User: The target is a ChrR-like cupin domain-containing protein from Gammaproteobacteria.

Target sequence: MKTEMKRNMRTVTIICLLLSIPTLSESGDASKSGLTLTPEQLMWEPNPRVPGLGVARIISKGTEAGNYVYRVKFPKGRVVQAHSHPDDRTYTVLSGTWYVGWGEKFDESTLIALKPGSFYTEPAGVPHFISTPDGEAIVQITGVGPTTIHYIDDPAHASKK

Starting minibinder sequence: SELIEAFLDFLDENLPGLKDMDQEEREKIIEKFKKLMAEKGIEVDEEEEEELEDILILYIIQV

A model of the two together, with the target as the first chain:
Amino acid sequence: MKTEMKRNMRTVTIICLLLSIPTLSESGDASKSGLTLTPEQLMWEPNPRVPGLGVARIISKGTEAGNYVYRVKFPKGRVVQAHSHPDDRTYTVLSGTWYVGWGEKFDESTLIALKPGSFYTEPAGVPHFISTPDGEAIVQITGVGPTTIHYIDDPAHASKK
Amino acid sequence: SELIEAFLDFLDENLPGLKDMDQEEREKIIEKFKKLMAEKGIEVDEEEEEELEDILILYIIQV
Repeated sequence: MKTEMKRNMRTVTIICLLLSIPTLSESGDASKSGLTLTPEQLMWEPNPRVPGLGVARIISKGTEAGNYVYRVKFPKGRVVQAHSHPDDRTYTVLSGTWYVGWGEKFDESTLIALKPGSFYTEPAGVPHFISTPDGEAIVQITGVGPTTIHYIDDPAHASKK
Repeated sequence: SELIEAFLDFLDENLPGLKDMDQEEREKIIEKFKKLMAEKGIEVDEEEEEELEDILILYIIQV
């Protein structure tokens, strides 16, 4: 039987998600209507180790088989070192300018600037890297799970310092 | 909050140098943390374990 302190820790993390996005708790629900979310209804899960970073999961956690949809918010100046995914992904830029480059090593000179409305694919296993030098950016990511990340180098170099 | 903070500290200390984060590796990371907590007399139940899995995913798969 878990203690009140353990429930408080889970409650604080999950309650921020549940209190702010009631419809996220119904993600994957087989209701009689489709899911609708306005930008204000999204629940951005912060990462306390990366100020300004957020993830808004819309469909699935991504670790299960099946369709997933989530959004990520990157703060200005974030760099994600070269990595790949086991699944095919699509990206749609919703806000700000998203920079993507292809290859096994971060190279600022090869970055491609993608404005809001831009679309791109990440084929399974293809190494790439990301940067947001101009400001905050938001993308929507879709694919068929399970998904994960495989860094080419040490993960300690995968985020902006 | 204390369990979550301990887990984040654990991840900061144990994820540098790992390149693959597939399901098997995530399960190993969670089990290693659970063992550490048990050594301190702290039991991690199923609901807490699911929460830790969510946190691990968010920690590593931001893009």

Advisor: All structures and binding effects here are predictions, not measurements, and may be mistaken.

User: What does M21F do to the binder?

Advisor: M21F gives a better predicted binder and becomes the reference. The starting design has no reliably modelled position on the target, so there are no old contacts to compare. F21, in a binder loop, rests against target I149 and Y151, while its backbone hydrogen-bonds to T148 and the backbone of I149. The rigid ring plausibly anchors the loop on this nonpolar patch.

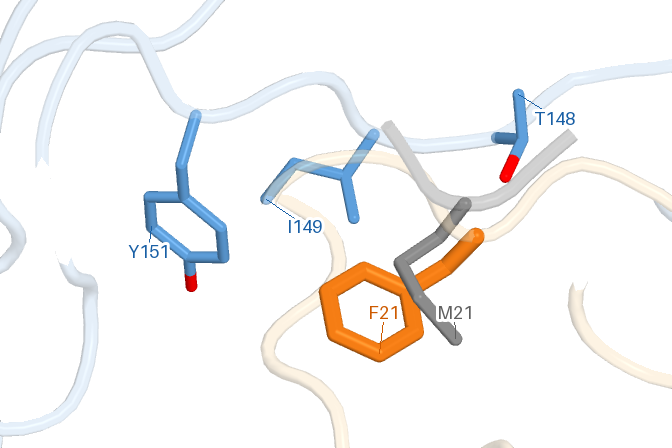
M21F with target T148, I149 and Y151; close-ups show the old side chain in gray, the new in orange and target residues in blue. These views use one predicted model apiece and draw its polar contacts as dashes; the text follows the consensus of the predictions, so the two can differ.

User: What about Q62L, near the binder's C-terminus?

Advisor: Predicted binding is improved, and Q62L is kept. Q62 only grazes target Y70, V72 and I141. In a shifted pose, L62 lies against T148 and I149, and its backbone hydrogen-bonds to Y70 and R89. Leucine probably suits those carbon-rich side chains better than a polar amide does.

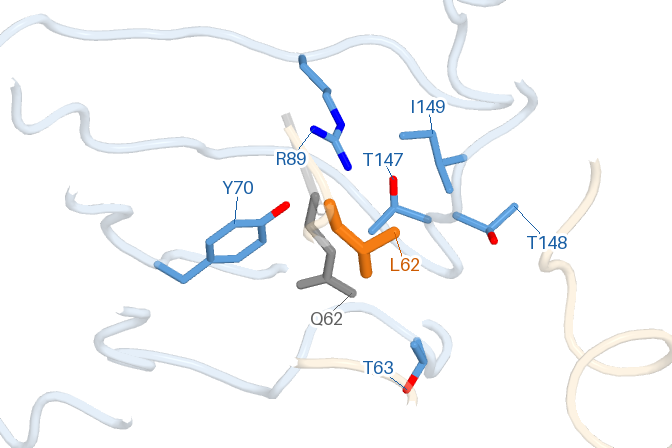
Q62L with target Y70, R89, T148 and I149.

User: How does D20N fare?

Advisor: With D20N, predicted binding is stronger, so it joins the reference. In the binder's loop, D20 touches and hydrogen-bonds to target H150, whereas N20 only touches it. The pose moves, and binder D22 takes up both roles at H150, giving up a backbone hydrogen bond to T148. The benefit may lie in this rearrangement, or in having less negative charge crowded into the loop.

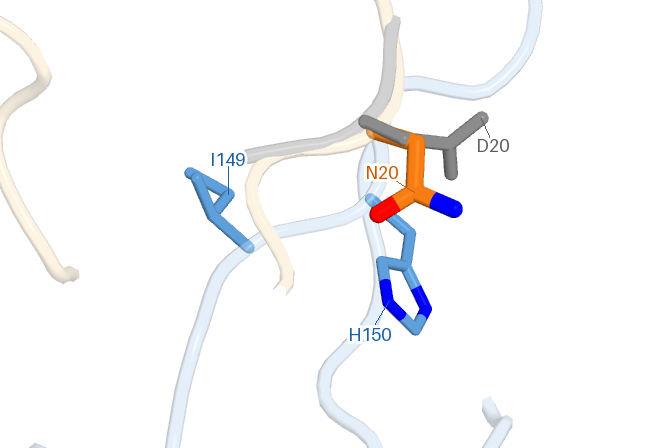
D20N with target I149 and H150.

User: And I61N?

Advisor: This candidate is a better predicted binder and is the new reference. I61, in the binder's tail, contacts target L53 and F74; N61 keeps only L53. As the pose shifts, the backbones of binder Y59 and V63 gain hydrogen bonds to target N47 and R89 respectively, and V63 trades V72 for W98. Giving up a branched hydrophobic side chain seems to let the neighbors settle more favorably.

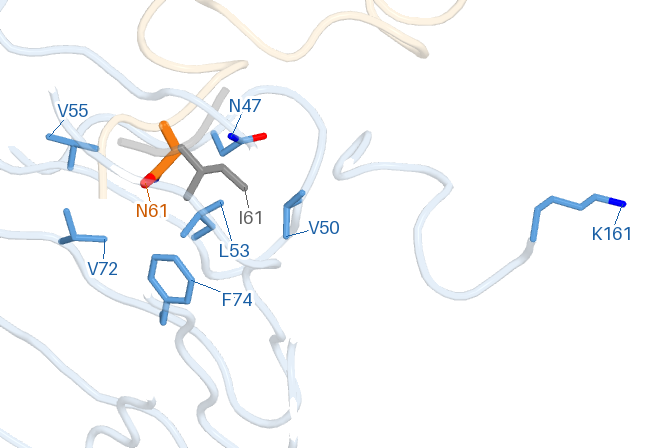
I61N with target N47, L53, V72 and F74.

User: What happens with L58Y in the binder's third helix?

Advisor: Predicted binding is sharply reduced, so L58 stays. Leucine sits against target E45 and V55, with a backbone hydrogen bond to N47. Tyrosine keeps the first two contacts and hydrogen-bonds to target E45 and R57, but the pose shifts and the N47 bond goes. Binder Y59 also loses N47 and P48, and N61 loses L53. The larger ring may displace the helix end, at a cost that new contacts do not repay.

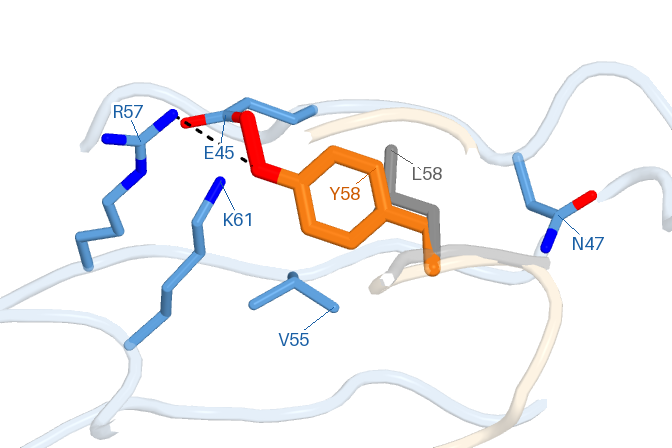
L58Y with target E45, N47, V55 and R57, the old binder laid onto the new pose.

User: Does E2W make a difference?

Advisor: E2W leaves predicted binding essentially unchanged and is not adopted. Neither side chain, at the start of the first helix, makes lasting contact with the target. Binder G17 loses its backbone hydrogen bond to target D154 without evident cost.

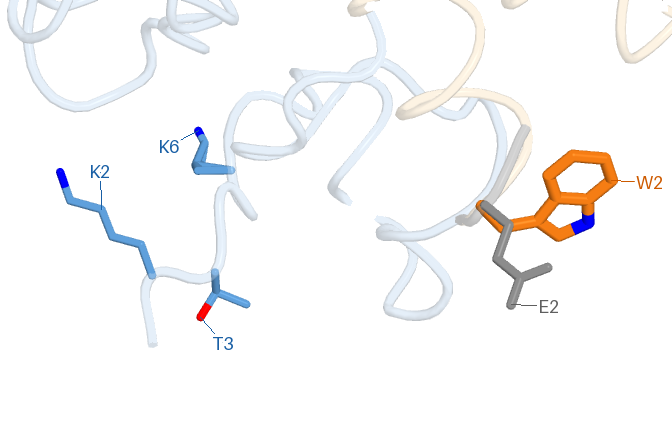
E2W with target K2, T3 and K6.

User: What does K19R do?

Advisor: Predicted binding is about the same, and the reference keeps K19. Both loop residues lie against target Y151, pair with it backbone to backbone, and hydrogen-bond to the backbone of I152. Arginine drops lysine's contacts with D153 and D154, which suggests that the shared interactions matter more.

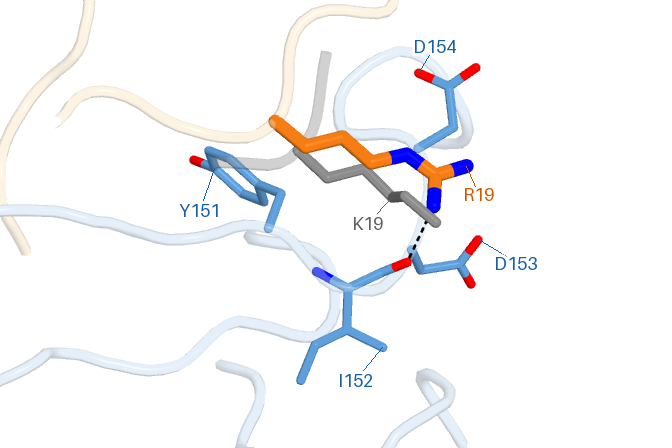
K19R with target Y151, I152, D153 and D154.

User: How about L8D in the first helix?

Advisor: L8D makes a much poorer predicted binder and is dropped. L8 covers target P48 and R49. Aspartate forms a salt bridge with R49 but leaves P48, and binder D9 loses its own bridge to R49. Binder Y59 and N61 also let go of target N47 and L53. The new charge appears to compete with an existing partner while sacrificing a nonpolar contact.

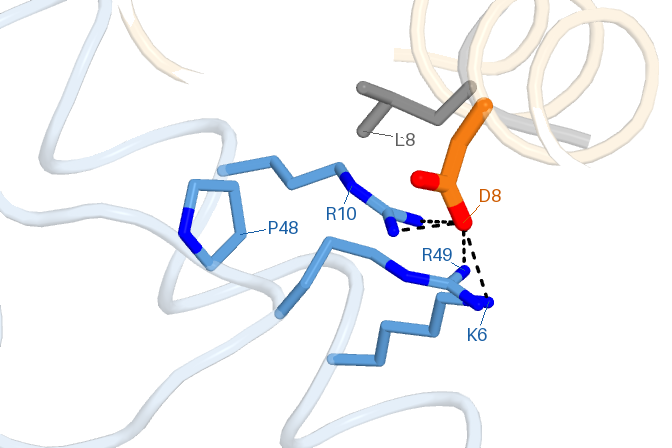
L8D with target P48 and R49.

User: And L8Y at the same position?

Advisor: Predicted binding is weaker, though the drop is smaller than with aspartate, and L8 remains. Tyrosine still contacts target P48 and R49. However, binder L58 and Y59 lose their backbone hydrogen bonds to N47, and Y59 leaves P48. Together, these candidates suggest that the site wants a nonpolar side chain compact enough to leave room for the third helix.

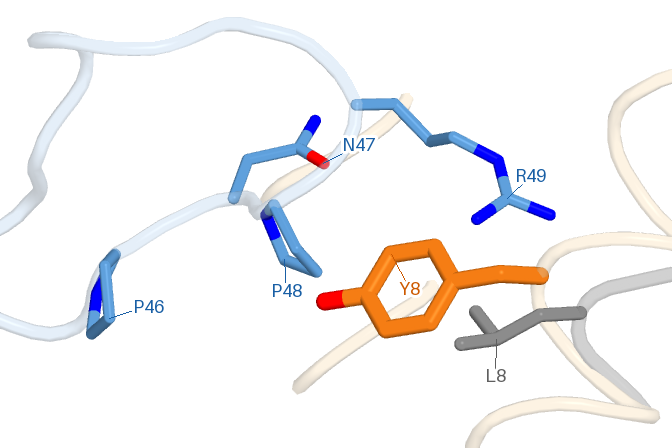
L8Y with target N47, P48 and R49.

User: What is the effect of R26K?

Advisor: Predicted binding is greatly reduced, so R26 is retained. From the second helix, arginine leans on target T63, which lysine only brushes. The charge is the same, so arginine's reach or flat guanidinium group may matter, but this small contact change does not fully explain so large a loss.

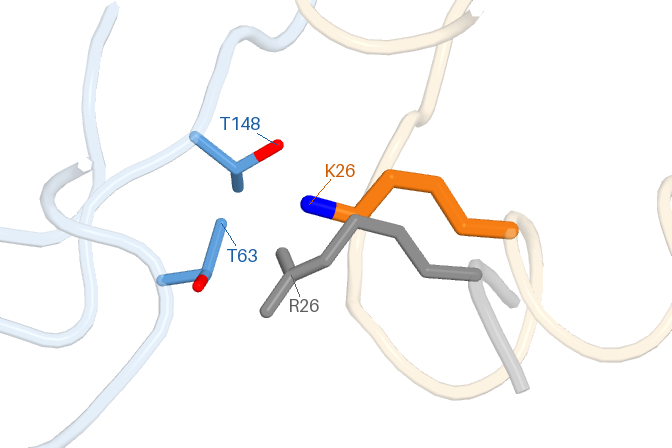
R26K with target T63 and T148.

User: What about D22S?

Advisor: D22S has no clear effect on predicted binding, and the reference stands. D22 touches and hydrogen-bonds to target H150, while the shorter serine just skims T148. Binder N20 picks up a hydrogen bond to H150, which probably compensates: either loop position can apparently supply the histidine's partner.

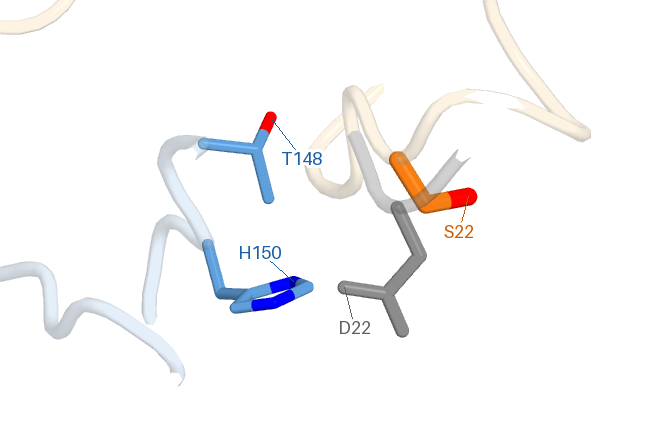
D22S with target T148 and H150.

User: How does L58M compare with the reference?

Advisor: It is a far poorer predicted binder and is set aside. Methionine keeps leucine's contacts with target E45 and V55 and the backbone bond to N47, and adds contacts with P46 and N47. Yet, as with tyrosine here, binder Y59 loses N47 and P48, and N61 loses L53. Both longer side chains seem to unseat their neighbors, so touching more of the target need not help.

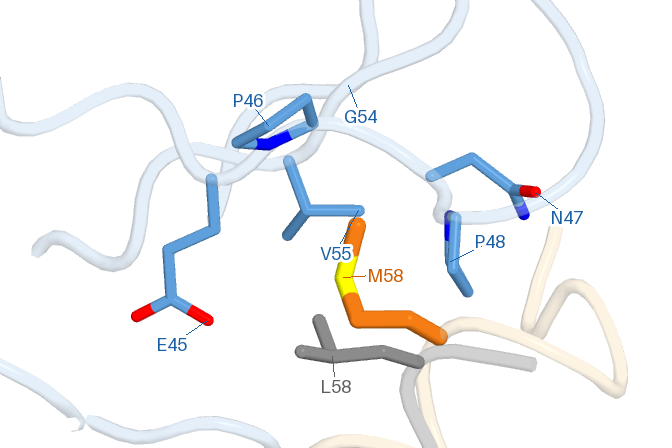
L58M with target E45, P46, N47 and V55.

User: What does D9N change?

Advisor: Predicted binding is effectively unchanged, and D9 stays. Its salt bridge from the first helix to target R49 becomes a hydrogen bond with asparagine. A neutral polar partner appears sufficient, perhaps because binder D12 also offers R49 a negative charge.

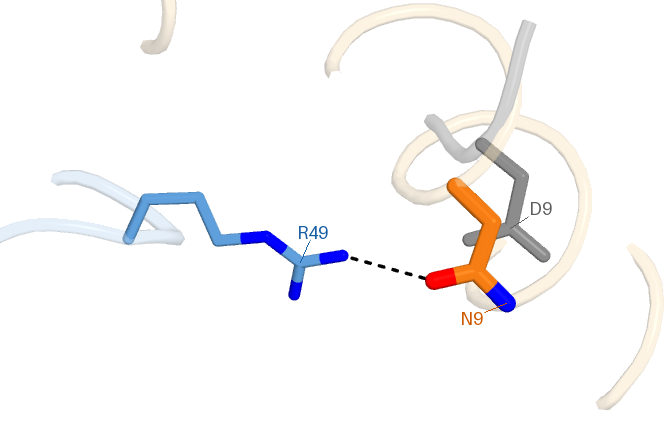
D9N with target R49.

User: And N61G?

Advisor: N61G weakens predicted binding and is not carried forward. N61 rests on target L53, whereas glycine only brushes I149 and Y151. Binder Y59 and L62 lose their backbone hydrogen bonds to target N47 and Y70, although I60 gains contacts with I149 and Y151. Asparagine may outdo both isoleucine and glycine because it reaches L53 while letting the tail form its backbone bonds.

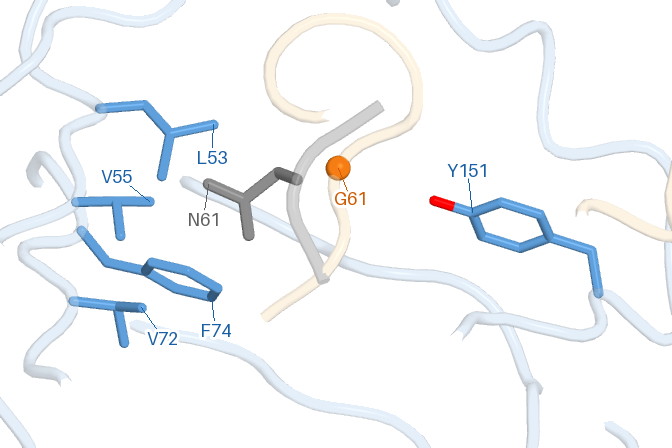
N61G with target L53 and Y151.

User: What happens with L62Y?

Advisor: Predicted binding is much weaker, so L62 is kept. Tyrosine retains target T148 and the backbone bond to Y70, but swaps I149 for T147 and loses the bond to R89. Binder V63 also loses R89 and V80, and Y59 loses N47. With glutamine also less favored, the site seems to suit a medium-sized aliphatic side chain.

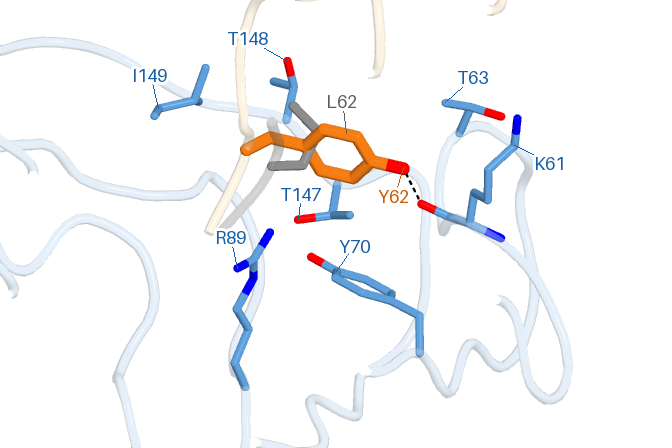
L62Y with target Y70, R89, T147, T148 and I149.

User: How does P16L fare?

Advisor: P16L reduces predicted binding substantially and is discarded. P16 makes only glancing contact with target D154 and H157, while leucine settles against A156. These contacts do not explain the loss. Proline restricts the backbone, so it may shape the binder loop that carries K19 and F21.

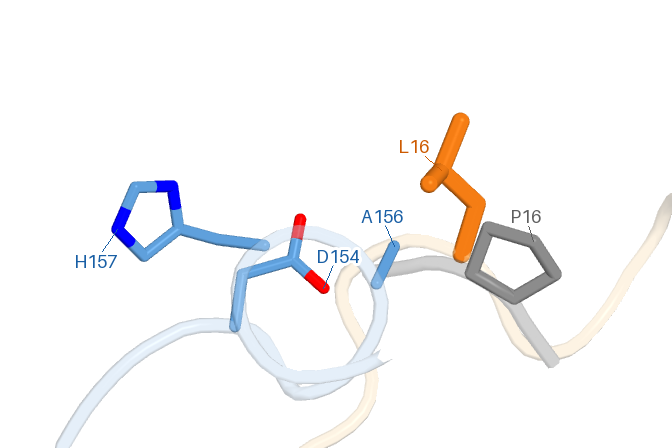
P16L with target D154, A156 and H157.

User: Which design is best overall?

Advisor: The reference carrying D20N+M21F+I61N+Q62L is a far better predicted binder than the start, and its interface is modelled with confidence.

Final sequence: SELIEAFLDFLDENLPGLKNFDQEEREKIIEKFKKLMAEKGIEVDEEEEEELEDILILYINLV

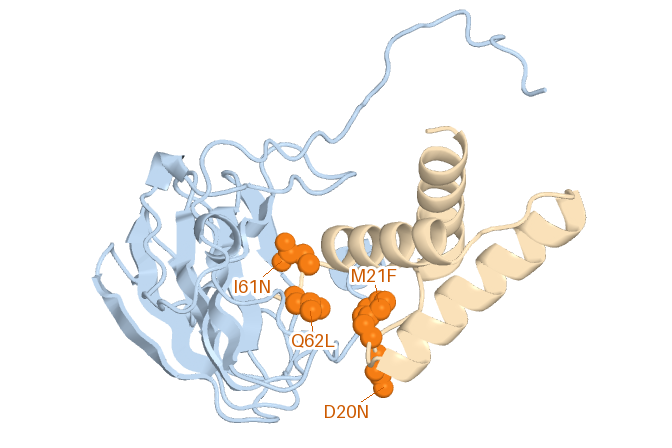
The final complex, with the target in pale blue, the binder in pale orange and side chains that differ from the start as orange spheres.

User: What does this target want from a binder?

Advisor: The predictions favor a binder loop running along target T148 to I152, held by backbone hydrogen bonds from positions 19 and 21. It is best served by phenylalanine at 21 against I149 and Y151, lysine or arginine at 19, and asparagine rather than aspartate at 20. A hydrogen-bond partner for H150 can come from 20 or 22. Proline at 16 and arginine at 26 are worth preserving, though the reasons are uncertain.

At target N47 to R49, they favor leucine at binder position 8, with polar or acidic partners for R49 at 9 and 12. Leucine at 58 fits against E45 and V55 and lets the backbones of 58 and 59 bond to N47. In the tail, asparagine at 61 meets target L53, and leucine at 62 meets T148 and I149, with backbone bonds to Y70 and R89. Binder V63 nestles against F74, V80 and W98.

The predictions argue against tyrosine at 8, 58 or 62, methionine at 58, aspartate at 8 and glycine at 61. Each of these costs binder Y59 its bond to target N47, so a new contact is best judged alongside what its neighbors lose.